Designing a minibinder against GTP cyclohydrolase-2

The target is GTP cyclohydrolase-2 from Vibrio vulnificus.

Target sequence: MAEVRARVDFKVGAKSNIDAEILSFRGLKTDKEHVAVIFKSADVTQEVPLVRMHSECLTGDVFHSSRCDCGEQLEETINRMGESGGIILYLRQEGRGIGLYNKIDAYRLQSEGMNTYEANNHLGFDDDLRDFTEAAQMLEALGIKQIRLVTNNPKKIRELSEYGIEIVEVVNTSAHIKEGNESYLKAKVSHGKHHLKV

Starting binder: GKERVIKELARQLKKVFKENGFSEEEYEYSLNQLIELVKVIDLDDDEINYFYKNSGRILQYFFFMDEDVEMLMRLAQ

The two are predicted to dock like this:
């Protein structure tokens, strides 16, 4: 059974001014050092936490590489959740599961003229090798059984649901295209039923 | 216009999802997300051509990388 190992207050964001907690875990399926970052909600009427699963991208998250926008995604998530609350599950799943060194090999092939798809196929990788059951273990260790999940990826939806996490709302990553239309997008998801019946 | 983009995205999505073992229900859900997205965003003629020519890349970024549409539009610039 997975458990919270440590829970520490810290400040995050580009200006180090956003209050959060960082959590470590024990008893996860693998020995990967996933962490959760929890942002306190200013809106206390939110009963079901908003969750985003972010896979590690060293080149973007740490070095802010021009080759990817993973770091920009993470920064935007931190800013939004700093305002409205939420949980980032930071998963040590570099390269969508292929690992950092294989990802760097793919970058080299791209520099030599391959497009992204040719480079990944040349290296023999499927599109997404990630297993998201550890994210569900982390949520369970937090005592969280219901979430609002920010994702476009049906594999994340399926794997959390099959583990027993109830996804009451799937928030598309493009839900903020029209910031005044958030209610509209939520209503469309709700009328299409609470979650996928798969 | 947008109709040919939707058709090409649907074709590519079906291929990618079948190759990755996604169910028909997952395909239909994801296709509906793409259709709603394409209907609500403003695409000029150059952006329509970009989405059409790069449909496979767009699907990978949107579904597997959880990219938002604003980032996809920046890539089209």
């Amino acid at each position: 059974m997975a458990e919270v190992r440590a829970r520490v207050d810290f400040k995050v964001g580009a200006k180090s001014n956003i209050d959060a907690e960082i959590l470590s875990f024990r008893g996860l399926k693998t020995d990967k050092e996933h962490v959760a970052v929890i942002f306190k909600s200013a809106d206390v009427t939110q009963e079901v936490p908003l969750v985003r699963m972010h896979s590690e991208c060293l080149t973007g998250d740490v070095f802010h590489s021009s080759r990817c926008d993973c770091g920009e995604q993470l920064e935007e998530t931190i800013n939004r959740m700093g305002e409205s609350g939420g949980i980032i599950l930071y998963l040590r799943q570099e390269g969508r599961g292929i690992g950092l060194y294989n990802k760097i090999d793919a970058y080299r092939l791209q520099s030599e003229g391959m497009n992204t798809y040719e480079a990944n196929n040349h290296l023999g990788f499927d599109d997404d090798l990630r297993d998201f059951t550890e994210a569900a273990q982390m949520l369970e260790a937090l005592g969280i059984k219901q979430i609002r999940l920010v994702t476009n990826n049906p594999k994340k939806i399926r794997e959390l649901s099959e583990y027993g996490i109830e996804i009451v709302e799937v928030v598309n990553t493009s839900a903020h295209i029209k910031e005044g239309n958030e209610s509209y997008l939520k209503a469309k998801v709700s009328h299409g039923k609470h979650h996928l019946k798969v | 216009g947008k109709e040919r983009v939707i058709k090409e995205l649907a074709r590519q999505l079906k291929k990618v999802f079948k190759e990755n073992g996604f169910s028909e229900e997952e395909y239909e859900y994801s296709l509906n997300q793409l259709i709603e997205l394409v209907k609500v965003i403003d695409l000029d003629d150059d952006e329509i051509n970009y989405f059409y020519k790069n449909s496979g890349r767009i699907l990978q970024y949107f579904f597997f990388m959880d990219e938002d549409v604003e980032m996809l539009m920046r890539l089209a610039q």

All structures and binding changes here are computed predictions of each variant's interface, not measurements.

We begin with Tyr29Phe+Phe64Lys. In the binder, Tyr29 on helix 2 grazes target Val170, while Phe64 on helix 3 rests against target Asp127 and Asp128 and makes a backbone hydrogen bond to target Arg130. Introducing the pair is predicted to lower binding sharply. No reliable pose emerges. Lysine might seem suited to two aspartates, but the broad aromatic ring may matter more than charge here.

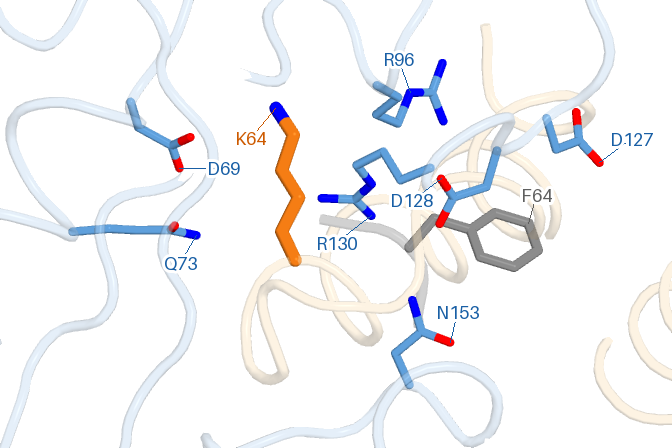
Phe64Lys near target Asp127, Asp128 and Arg130, with the old side chain gray, the new one orange and target residues blue. Dashes in these pictures mark polar contacts in a single prediction; the discussion ignores those that don't recur across predictions.

Glu26Leu+Gly56Ser+Met71Asp also builds on the starting design. Glu26 lies against target Pro154 and forms a salt bridge with target Arg158, Gly56 brushes target Tyr117, and Met71 contacts target Asp69 and Glu72. The prediction is a far poorer binder than the incumbent, our best design so far. Its placement is uncertain, plausibly because it loses a salt bridge and brings a carboxylate up to an acidic patch.

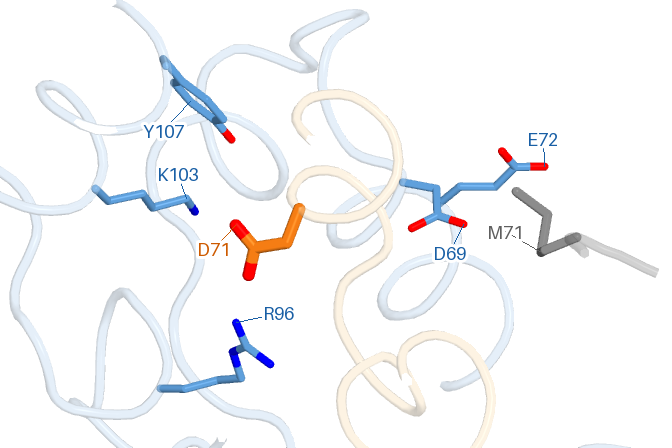
Met71Asp with target Asp69 and Glu72.

In Gln60Ile+Asp68Ser, the original glutamine touches target Arg96 and hydrogen-bonds to target Asp127. The aspartate, in the loop after helix 3, sits against target Thr173 and near the like charge of target Glu76. In predicted binding, the pair makes the binder far inferior to the incumbent. There is no dependable pose, and any relief of repulsion is perhaps outweighed by losing the polar contact at position 60.

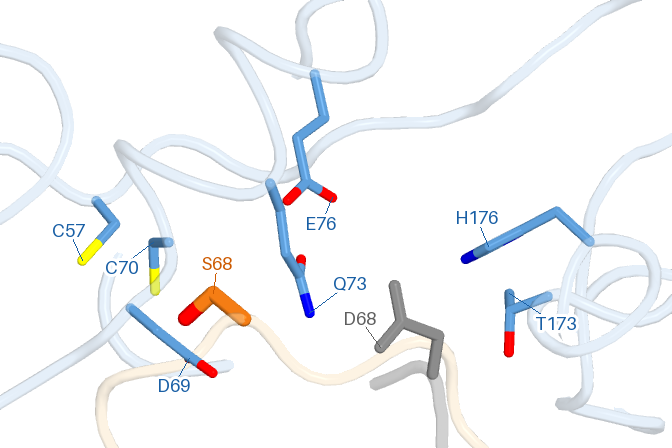
Asp68Ser with target Gln73, Glu76 and Thr173.

Gly56Glu+Phe62Tyr changes helix 3, where Gly56 skims target Tyr117 and Phe62 meets target Asn152 through packing and a backbone hydrogen bond. These replacements are expected to raise binding, and both are carried forward. Tyr62 keeps the old contacts and adds a hydrogen bond to target Asn152, while Glu56 remains marginal. The new hydroxyl is the likelier contributor, though it is not tested alone. Elsewhere, binder Gln60 loses its bond to target Asp127.

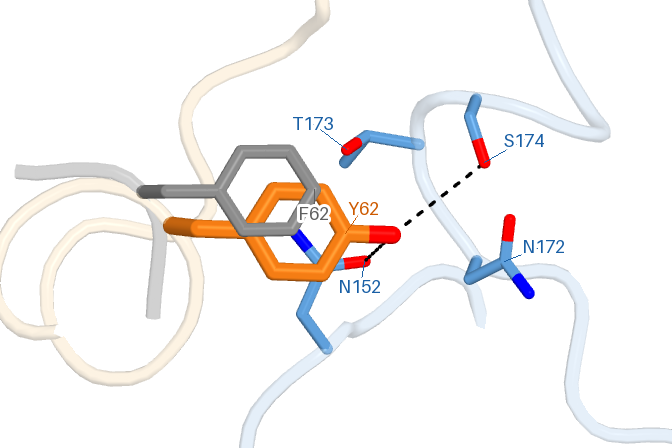
Phe62Tyr with target Asn152, Asn172 and Ser174.

Next comes Phe64Ala+Met73Asp+Arg74His. Phe64 now lies against target Arg96 and Asp128. On helix 4, Met73 just reaches target Lys188, and Arg74 pairs with target Glu72. The variant is computed to be a much poorer binder than the incumbent. It has no trustworthy pose, and suspicion again falls on the missing ring at position 64, although either accompanying replacement could contribute.

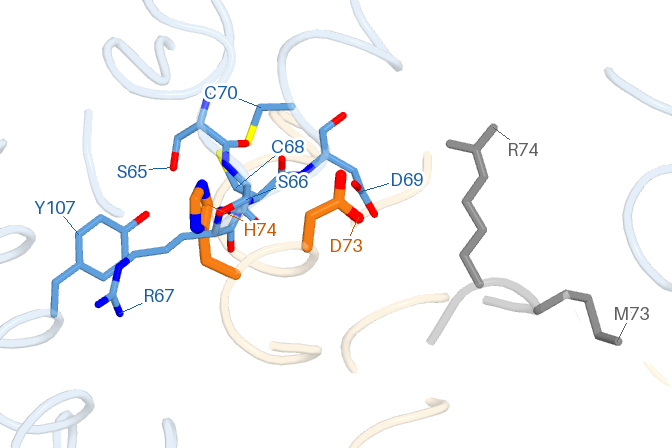
Arg74His and Met73Asp with target Arg67, Cys68 and Asp69.

Leu37Val+Ile41Lys+Leu43Ser alters helix 2 and the following loop. Leu37 has only glancing contact with target Ser174, as do Ile41 and Leu43 with target Lys188. Modelled binding is greatly inferior to the incumbent's, with no settled pose. Such faint contacts do not explain the drop, so these hydrophobic residues may instead support the binder's own fold.

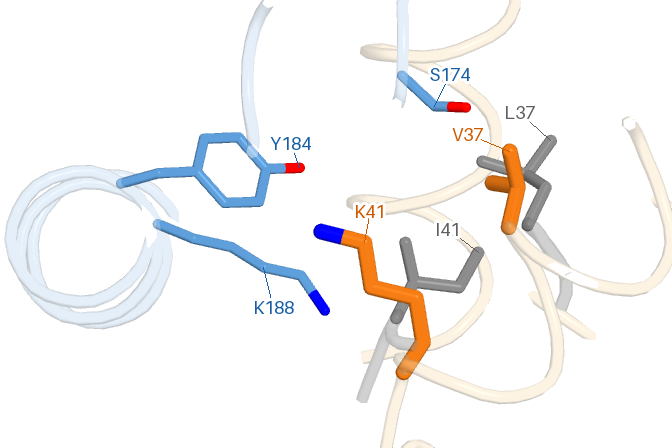
Ile41Lys and Leu37Val with target Ser174, Tyr184 and Lys188.

With Asn20Asp+Met65Leu, we change an asparagine on helix 1 that hydrogen-bonds to target Asp127, and a methionine that leans on target Arg96 and makes a backbone hydrogen bond to target Gln73. Introducing them is predicted to weaken binding greatly. No clear pose results. Turning a hydrogen-bond donor into an acid beside target Asp127 probably creates repulsion, and branched leucine may also fit less well.

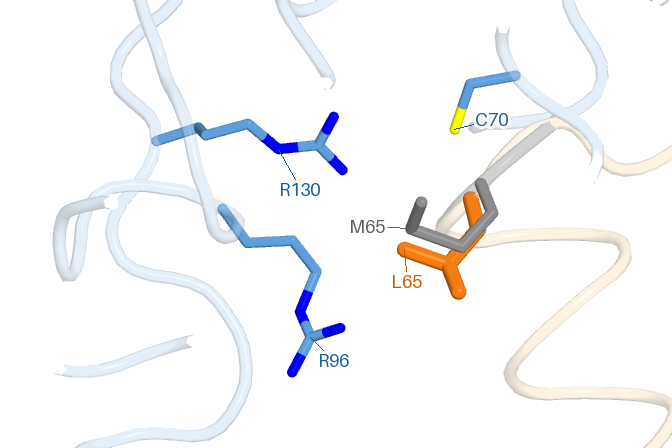
Met65Leu with target Cys70, Arg96 and Arg130.

Glu67Asn+Glu70Phe+Arg74Met removes three charges. Glu67 sits near the like-charged target Asp69, hydrogen-bonds to target Gln73, and makes backbone bonds to target Asn152 and Thr173. Glu70 grazes target Tyr184, and Arg74 bridges to target Glu72. The predicted result is about on par with the incumbent, which stays. In a shifted pose, Asn67 hydrogen-bonds to target Asp69, Met74 touches target Leu196, and Phe70 finds no steady partner. Gains and losses may cancel, and the Arg74 salt bridge appears dispensable in this setting.

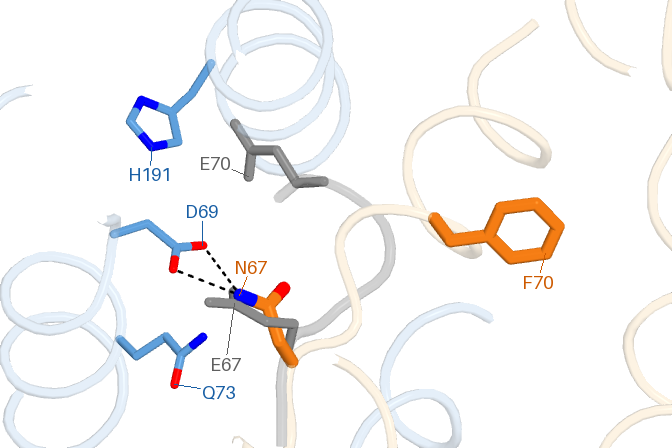
Glu67Asn and Glu70Phe with target Asp69, Gln73 and His191.

In Gln60Ile+Asp66Ser, the outgoing glutamine hydrogen-bonds to target Arg96. Asp66 forms a salt bridge with target Lys156 and hydrogen-bonds to target Thr151 and the backbone of target Asn152 and Asn153. For binding, the pair is expected to leave the design far inferior to the incumbent. No convincing pose remains. Short, neutral serine probably cannot sustain the aspartate's network, though Gln60Ile has now appeared in two large losses.

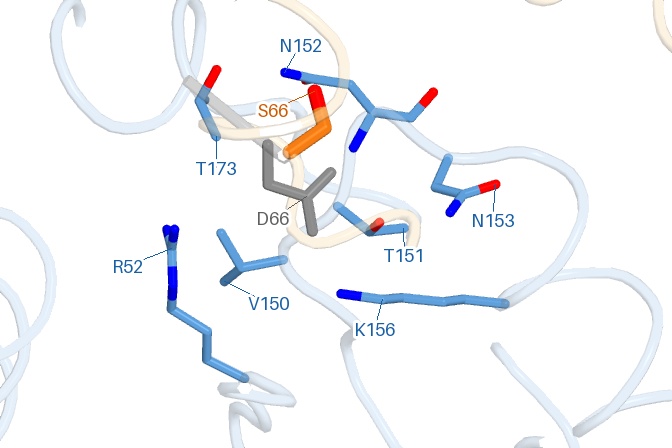
Asp66Ser with target Thr151, Asn152, Asn153 and Lys156.

Glu26Asp+Gln60Val+Tyr62Lys replaces the partners of target Arg158, Arg96 and Asn152, respectively. Introducing it lowers computed binding steeply. The pose is unresolved, and each replacement offers a possible cause: aspartate shortens the reach for a salt bridge, valine's side chain cannot hydrogen-bond, and lysine lacks the ring that covered target Asn152.

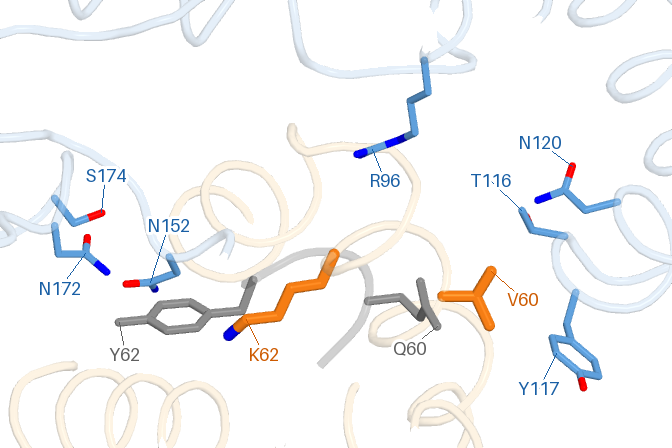
Tyr62Lys and Gln60Val with target Arg96, Tyr117 and Asn152.

Glu19Asp+Glu67Met pairs a helix 1 position lacking steady target contact with the loop glutamate beside target Asp69 and Gln73. This is predicted to be a better binder, and it becomes the incumbent. The pose shifts, with Met67 keeping the backbone bond to target Thr173 and Asp19 brushing target Asp127. Binder Val69 gains packing against target Ile177, and binder Met71 against target Gln73. Removing a repulsive charge may help, but the Asn67 variant did that and only tied, so methionine's nonpolar character or the accompanying replacements probably matter too.

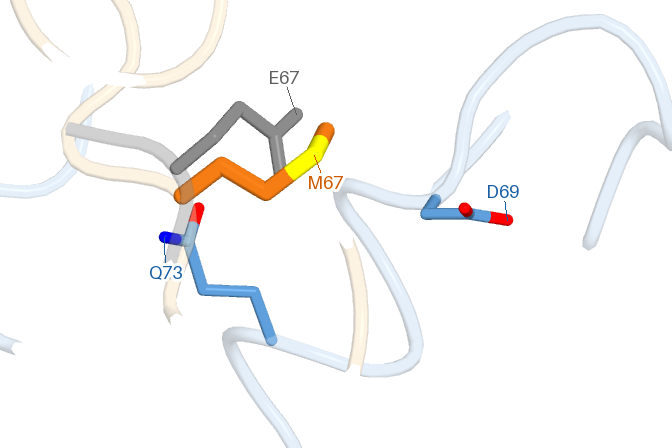
Glu67Met with target Asp69 and Gln73.

For Ile41Phe+Val69Ala, Ile41 currently has no stable target partner, while Val69 on helix 4 sits against target Ile177. In modelled binding, the variant is far inferior to the incumbent. The binder moves, Ala69 makes a backbone bond to target Ser174 in place of that packing, and Phe41 only skims target Ser174 and His176. Alanine is probably too small to hold the hydrophobic contact, although both variants replacing Ile41 have fared badly.

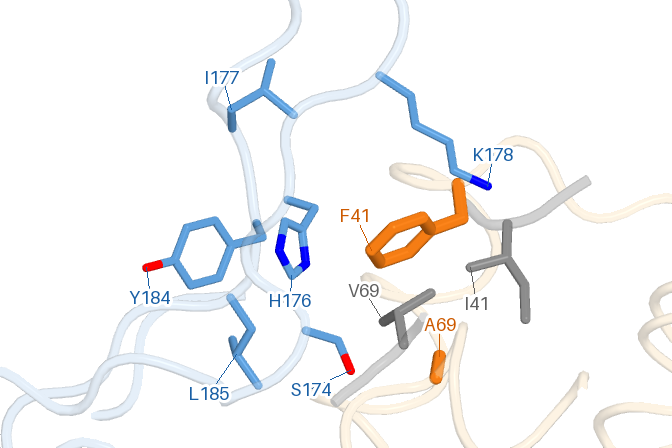
Val69Ala and Ile41Phe with target Ser174, His176 and Ile177.

Asp42His+Glu47Asp+Phe63Met affects a faint contact with target Val189, a salt bridge with target Lys188, and packing against target Asn152, in that order. Introducing it is expected to leave binding about unchanged, so the incumbent stays. As the pose adjusts, His42 and Asp47 hold no steady contacts, but Met63 stretches along target Asn152, Asn153 and Pro154. That broader packing may offset the lost salt bridge.

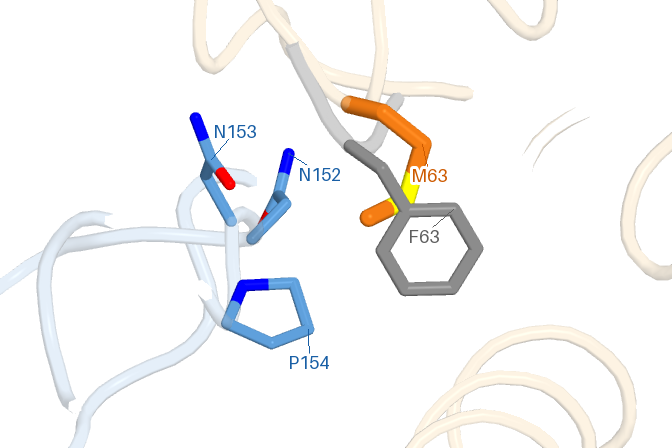
Phe63Met with target Asn152, Asn153 and Pro154.

In Leu37Tyr+Asp42Ser+Gln77Met, Leu37 and Asp42 lightly touch target Ser174 and Val189, respectively, and the terminal Gln77 has no steady partner. The prediction is a poorer binder than the incumbent. Tyr37 settles against target Ser174, but the pose shifts, and packing is lost between binder Val69 and target Ile177 and between binder Glu26 and target Arg158. The larger ring may win its contact at the expense of more useful ones.

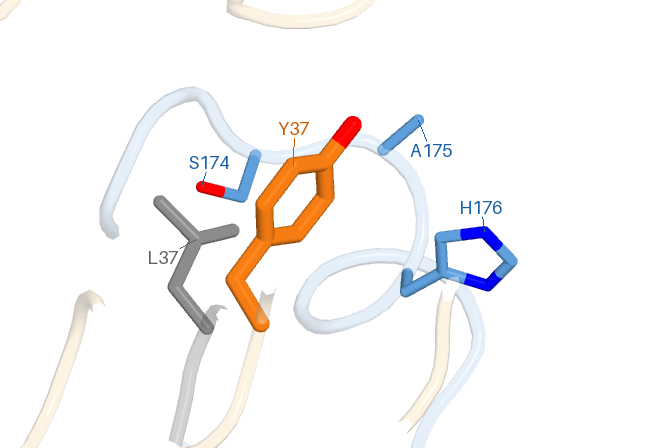
Leu37Tyr with target Ser174, Ala175 and His176.

Val40Glu+Gln60Glu+Met65Gln changes a helix 2 valine with no steady target contact, the glutamine bonded to target Arg96, and the methionine whose backbone bonds to target Gln73. In predicted binding, the set makes the binder superior to the incumbent, and it is kept. Glu60 forms a salt bridge with target Arg96, Glu40 lies against target Ile177 with a backbone bond to target Asn181, and Gln65 makes a backbone bond to target Arg52. Charge pairing at position 60 is an attractive explanation, consistent with the losses of the isoleucine and valine variants there, but no variant isolates it.

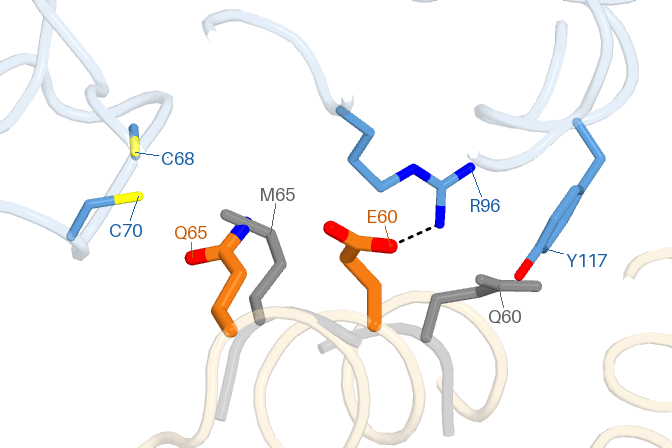
Met65Gln and Gln60Glu with target Cys68, Cys70, Arg96 and Tyr117.

The best design overall carries Glu19Asp+Val40Glu+Gly56Glu+Gln60Glu+Phe62Tyr+Met65Gln+Glu67Met. It is predicted to bind far better than the start, with a confidently modelled interface.

Final binder: GKERVIKELARQLKKVFKDNGFSEEEYEYSLNQLIELVKEIDLDDDEINYFYKNSERILEYYFFQDMDVEMLMRLAQ

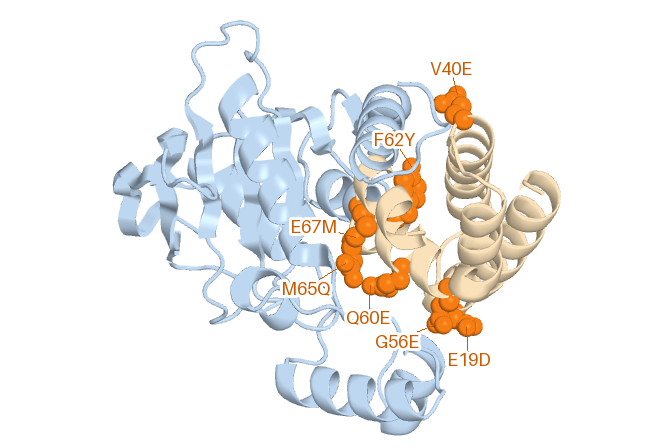
The final complex, with the target pale blue, the binder pale orange and side chains that differ from the start as orange spheres.

The predictions favor an interface centered on the end of binder helix 3 and the following loop. There they prefer an acid at position 60 for target Arg96, tyrosine at 62 to hydrogen-bond with target Asn152 and Ser174, an aromatic ring at 64 against target Asp128, and aspartate at 66 for target Thr151 and Lys156. Neutral methionine at 67 suits the approach to target Asp69, and valine at 69 supplies hydrophobic bulk against target Ile177. On the flank, they favor keeping binder Asn20 for target Asp127 and binder Glu26 for target Arg158. Binder positions 63 and 74 appear more tolerant, each accepting methionine.

The predictions disfavor acids at binder positions 20 and 71, which face target carboxylates, along with branched hydrophobic residues at 60, smaller side chains at 64, 66 and 69, and disturbance of binder Leu37, Ile41 and Leu43. Because every variant combines replacements, each of these preferences remains an inference.